Designing a minibinder against a HicA family toxin

The target is a type II toxin-antitoxin system HicA family toxin from the Terrabacteria group.

Target sequence: MTRLEKLVELFLRKPSEVSFQDVVKVLEAFGYKERPSKSGHRVFTKMGEYAITVPTVKGRRVKQAYVRKILERLGLEEWYEKQHNP

Starting binder: SLIEDTLDYMDYVKDNYEDEDPEDVYEQMDFAENKIEELEDEKEKKKYKKRFKKLQKVVLKVMKKKIKEMLKNQ

A model of the two together, with the target as the first chain:
């Protein structure tokens, strides 16, 4: 299982929090780029897609509500199933 | 929501416009406006239109400023 697949599996468990670094890794793997920001609200964009805003706790942690938002926006459940049930 | 995320991006651009590509900014504004117009709930639509118009004014102002700066440096 790839490192991306393990990370997506973590998100699919819907943990109460994940690290912001893990959020960045997932979003970048799906073609989003982080916009420079001075605020605790981190913004990610991808051409042709709606922006994704990720509030953080002390710049380090991302709460479950936003884990679920990312799951839905990226279709991670469907993506994971395709990796394991071709 | 998709509307909230695009409006949040516009709010981000208001204060951070120097690093943003105007084409990306305009695309997100189009996404927000189009999605707001699709709403069936008139109360919700009015709320988002008001917020969108307020943000649009400021974002367009800073984008004009950035584009002038870009053209000067060509």
């Amino acid at each position: 299982m790839t490192r991306l697949e393990k990370l997506v599996e973590l998100f699919l468990r819907k943990p109460s929090e994940v690290s912001f670094q893990d959020v960045v890794k997932v979003l970048e793997a799906f073609g989003y780029k982080e916009r420079p920001s001075k605020s605790g609200h981190r913004v990610f964009t991808k051409m042709g897609e709606y922006a994704i805003t990720v509030p953080t706790v002390k710049g380090r942690r991302v709460k479950q509500a936003y884990v679920r938002k990312i799951l839905e926006r990226l279709g991670l459940e469907e993506w994971y199933e395709k990796q394991h049930n071709p | 929501s998709l509307i909230e995320d695009t409006l949040d991006y516009m709010d981000y651009v208001k204060d951070n416009y120097e690093d943003e590509d105007p084409e990306d900014v305009y695309e997100q504004m189009d996404f927000a406006e189009n999605k707001i117009e699709e709403l069936e709930d008139e109360k919700e639509k009015k709320k988002y239109k008001k917020r969108f118009k307020k943000l649009q004014k400021v974002v367009l102002k800073v984008m004009k400023k950035k584009i002038k700066e870009m053209l000067k440096n060509q």

All structures and binding outcomes here are computed, not measured.

Does changing Q to K at binder position 28 improve predicted binding?

Result: No, it makes predicted binding far worse. Q28, on helix 2, hydrogen bonds to the backbone of target E49 and A51, whereas the lysine design cannot be placed reliably. A positive charge may be hard to accommodate here. The starting binder remains the current lead.

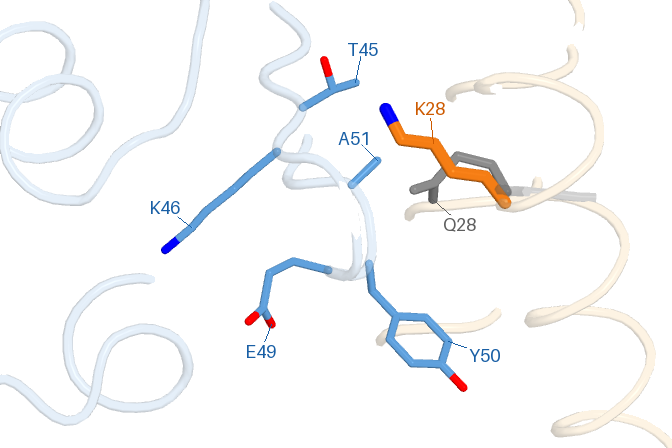
Q to K at position 28, overlaid on the earlier pose, with the old side chain gray, the new one orange and target T45, K46, E49, Y50 and A51 blue. Dashes in these pictures mark polar contacts in a single prediction; a bond that most other predictions lack is treated as absent in the text.

Would substituting L to K at position 2 give me a better binder?

Result: Yes, a better one is predicted. Like leucine, this helix 1 lysine rests against target Y50 and R73. Nearby, binder T6 trades its contact with target Y50 for a hydrogen bond to the A51 backbone, which may contribute. This design becomes the current lead.

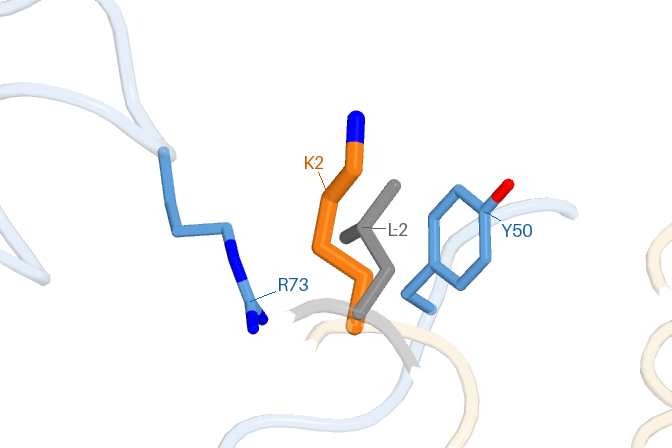
L to K at position 2, with target Y50 and R73.

Is the design with F to M at position 31 a weaker or stronger partner?

Result: Weaker, the prediction suggests. F31, on helix 2, lies against target G48, E49 and Y50. Methionine misses G48, and binder T6 and Q28 each lose a hydrogen bond, though Q28 gains another. A flat ring may suit this target loop better.

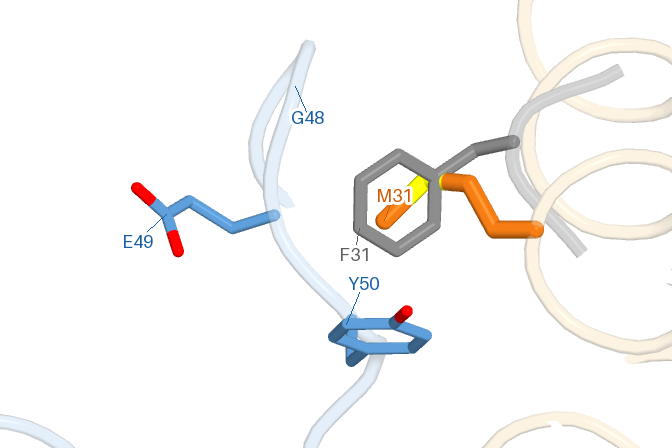
F to M at position 31, with target G48, E49 and Y50.

Does combining E to H at position 27 with F to M at position 31 improve binding?

Result: No, modelled binding is worse. E27 touches target M47 and hydrogen bonds to the G48 backbone, while histidine only grazes G48. M31 again loses target G48. Since methionine is unfavorable alone, histidine's effect is unclear.

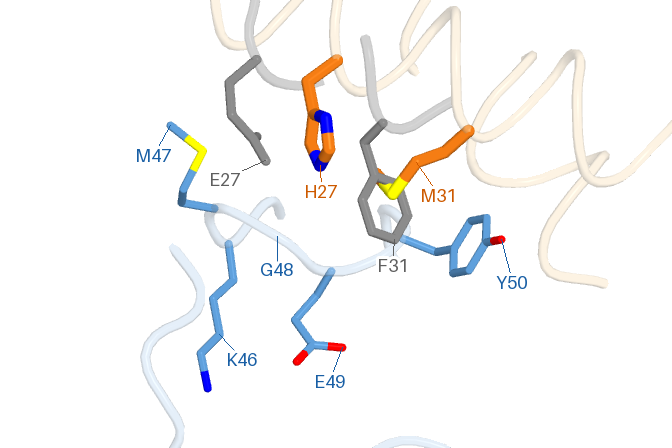
E to H at position 27 and F to M at position 31, with target K46 through Y50.

Would T to V at position 6, plus F to Y at position 31, give me a better binder?

Result: No, a far worse one is predicted, with no dependable bound arrangement. Valine lacks the hydroxyl that T6 offers the target A51 backbone, and tyrosine adds one to the ring beside target G48 through Y50. Either change could be responsible.

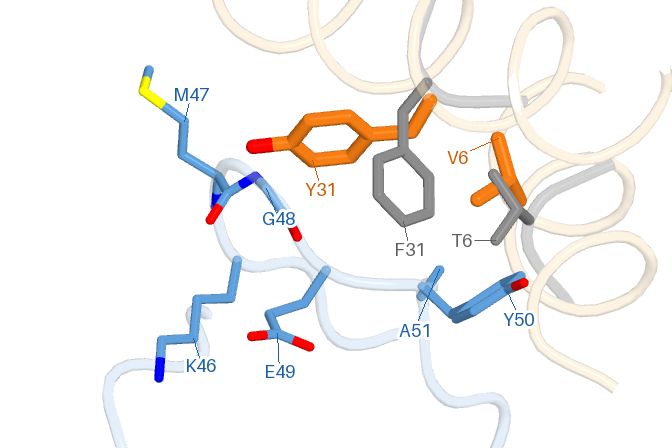
T to V at position 6 and F to Y at position 31, overlaid on the earlier pose, with target K46 through A51.

Does D to G at position 30 make a weaker or stronger partner?

Result: Apparently neither, as computed. Neither residue makes lasting contact with the target from this helix 2 position, and contacts gained elsewhere may offset those lost. The current lead keeps D30.

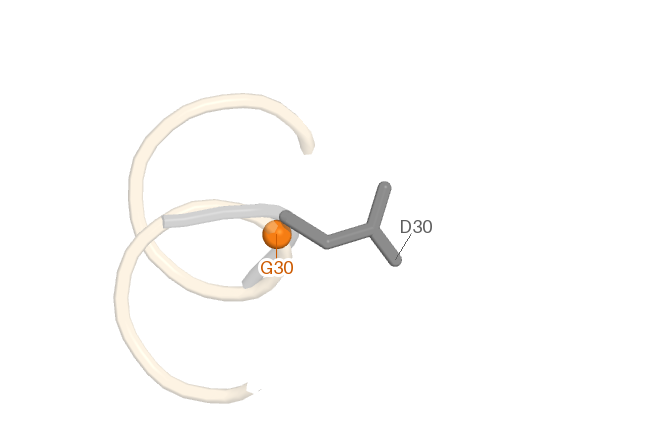
D to G at position 30, with the old binder overlaid on the new pose.

Does Q to M at position 28 improve binding?

Result: Yes, predicted binding improves greatly. Glutamine's hydrogen bonds, now to the backbone of target K46 and E49, give way to methionine lying against target M47. Binder D24 also meets M47, and the binder S1 backbone bonds to target R73. Nonpolar contact with M47 seems to outweigh the lost hydrogen bonds. M28 joins K2 in the current lead.

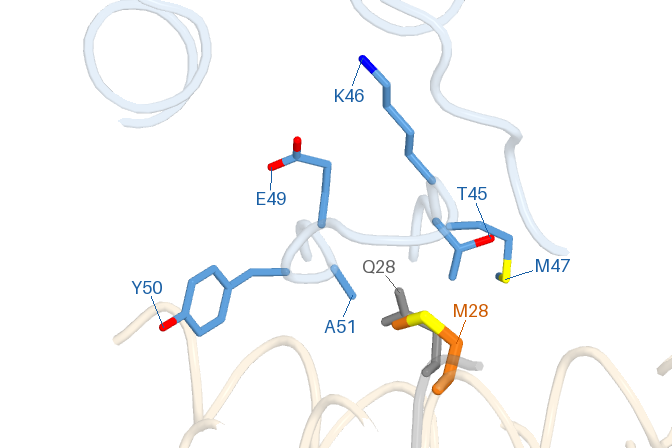
Q to M at position 28, with target T45, K46, M47, E49, Y50 and A51.

Would K to E at position 53 give me a better binder than I have now?

Result: No, an equivalent one is expected. Neither side chain engages the target from this spot on helix 3, which probably explains why reversing the charge matters little. K53 stays.

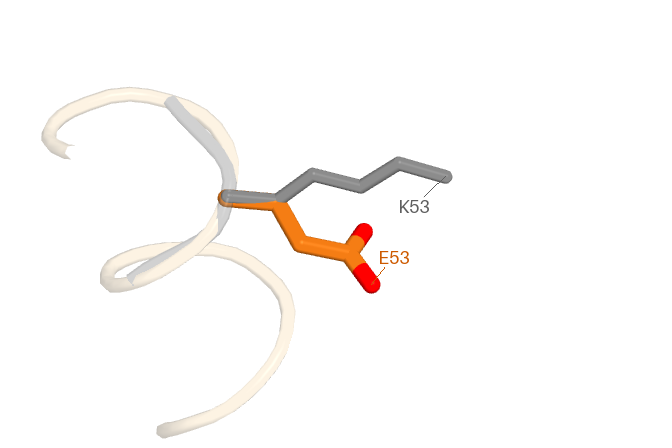
K to E at binder position 53.

With M28 in place, does F to M at position 31 make a weaker or stronger partner?

Result: Much weaker, by prediction. The ring against target G48, E49 and Y50 is gone, and no convincing complex emerges. Binder M28 apparently cannot compensate.

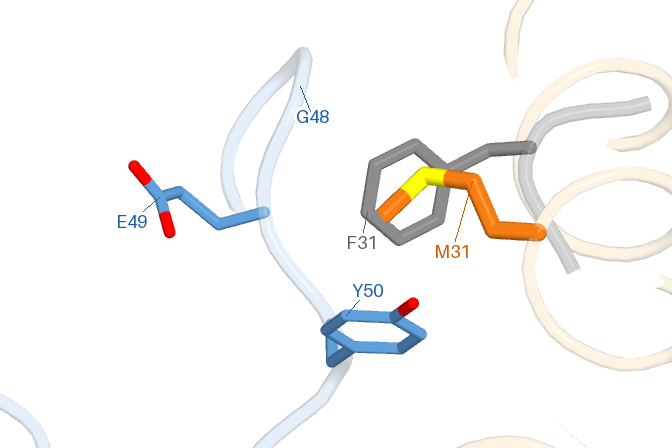
F to M at position 31, beside target G48, E49 and Y50.

Does pairing D to N at position 19 with E to Q at position 20 improve binding?

Result: No, computed binding is far worse. N19 still touches target P36, but position 20 exchanges a salt bridge with target R35 for a hydrogen bond to the P36 backbone. Although binder D24 picks up R35, binder D5 loses contact with target I52 and its bond to the T53 backbone. Removing the charge of E20 may be the cause, but neither substitution is tested alone.

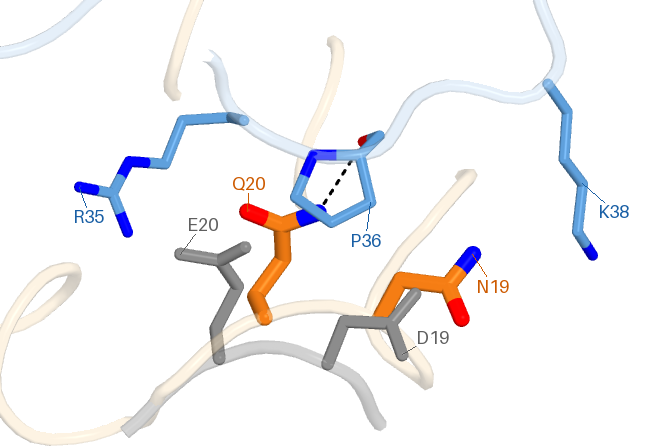
D to N at position 19 and E to Q at position 20, with target R35, P36 and K38.

Would D to K at position 19, together with E to A at position 23, give me a better binder?

Result: Yes, a better one is predicted. Lysine keeps the contact with target P36 and adds a hydrogen bond to its backbone, whose carbonyl needs a donor that aspartate's side chain cannot supply. Position 23 has no consistent target contact before or after. The new bond is a plausible explanation, but the gain belongs to the pair, and both enter the current lead.

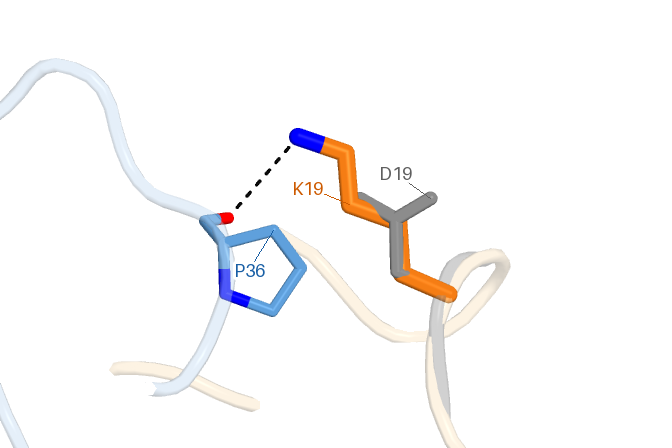
D to K at position 19, with target P36.

On this background, does F to M at position 31 make a weaker or stronger partner?

Result: Much weaker, as modelled. Methionine reaches target G48, E49 and Y50 just as phenylalanine does. However, binder S1 and D8 lose hydrogen bonds to target R73 and T53, and binder E27 leaves target M47. The rigid ring may help seat the whole binder, and F31 stays.

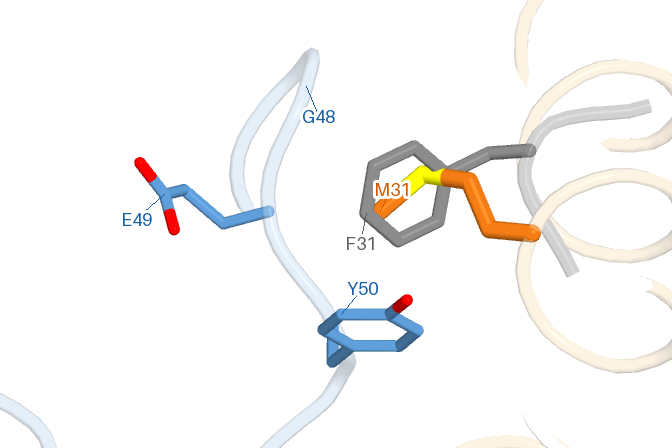
F to M at position 31, near target G48, E49 and Y50.

Does K to I at position 65 improve binding?

Result: No, it is predicted to be roughly neutral. Neither residue holds a contact with the target from helix 3, so the added nonpolar surface presumably finds no partner there. K65 is retained.

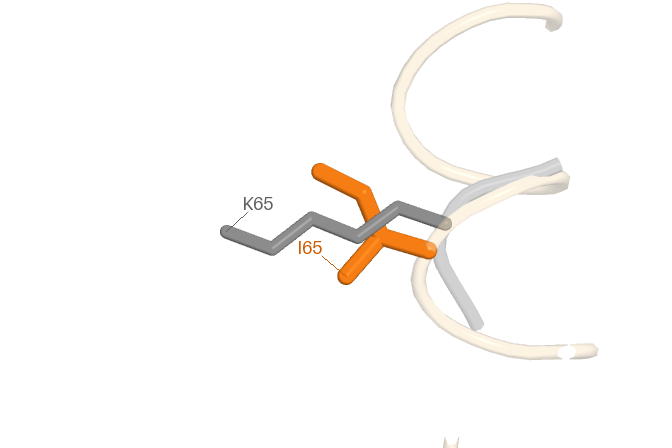
K to I at binder position 65.

Would E to S at position 27 give me a better binder?

Result: No, the prediction is for an equivalent one. Glutamate leans on target M47, which the shorter serine only brushes. That contact seems dispensable, perhaps because binder D24 and M28 also meet M47. The current lead keeps E27.

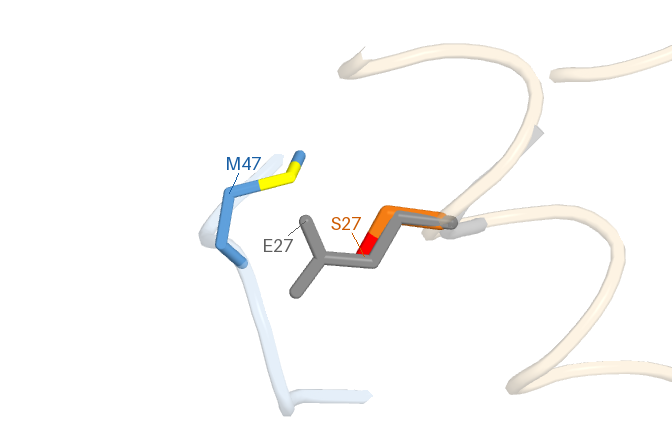
E to S at position 27, with target M47.

Is the design with K to D at position 2 a weaker or stronger partner?

Result: Far weaker in the prediction, with no trustworthy placement on the target. Leucine and lysine both have enough hydrocarbon to lie against target Y50 and R73. Aspartate is probably too short and polar, even though its charge complements arginine.

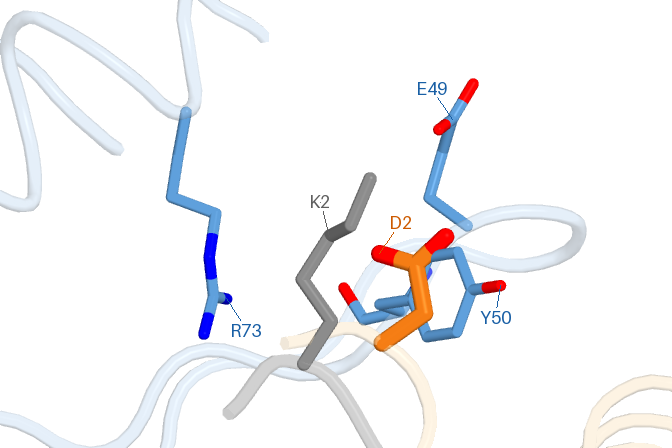
K to D at position 2, overlaid on the earlier pose, with target E49, Y50 and R73.

Does D to N at position 5, combined with F to Y at position 31, improve binding?

Result: No, predicted binding is far worse, and the binder's position becomes uncertain. D5 touches target I52 and T53 and forms salt bridges with target K69 and R73, which neutral asparagine cannot make. Tyrosine may also disturb the fit at target G48 through Y50, so the effects cannot be separated.

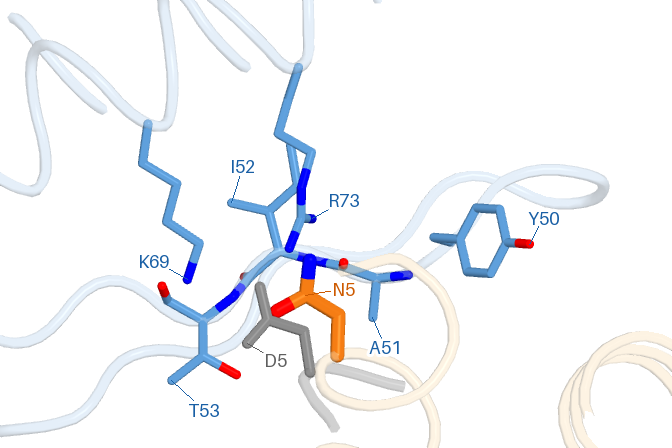
D to N at position 5, overlaid on the earlier pose, with target Y50 through T53, K69 and R73.

The best design overall carries L to K at position 2, D to K at position 19, E to A at position 23 and Q to M at position 28. It is predicted to bind far better than the start, with a confidently modelled interface.

Final binder: SKIEDTLDYMDYVKDNYEKEDPADVYEMMDFAENKIEELEDEKEKKKYKKRFKKLQKVVLKVMKKKIKEMLKNQ

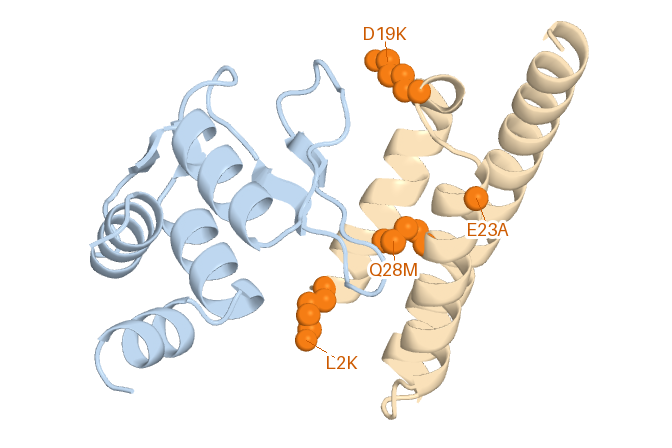
The final complex, with the target pale blue, the binder pale orange and the substituted side chains as orange spheres.

The predictions favor an interface carried by binder helices 1 and 2. Position 2 wants a long side chain against target Y50 and R73, with lysine the best tried. Position 28 prefers methionine against target M47, and position 31 phenylalanine across target G48 through Y50.

Paired substitutions suggest, less firmly, an acid at position 5 for target K69 and R73, threonine at 6 for the target A51 backbone, lysine at 19 for the target P36 backbone and an acid at 20 for target R35. Binder Y9 and Y12 together cover target R35 through S37, V43 and T45, but remain untested.

The predictions argue against aspartate at 2, lysine at 28 and methionine at 31, while tyrosine at 31 is suspect but never isolated. The single substitutions at 27, 30, 53 and 65 make little difference.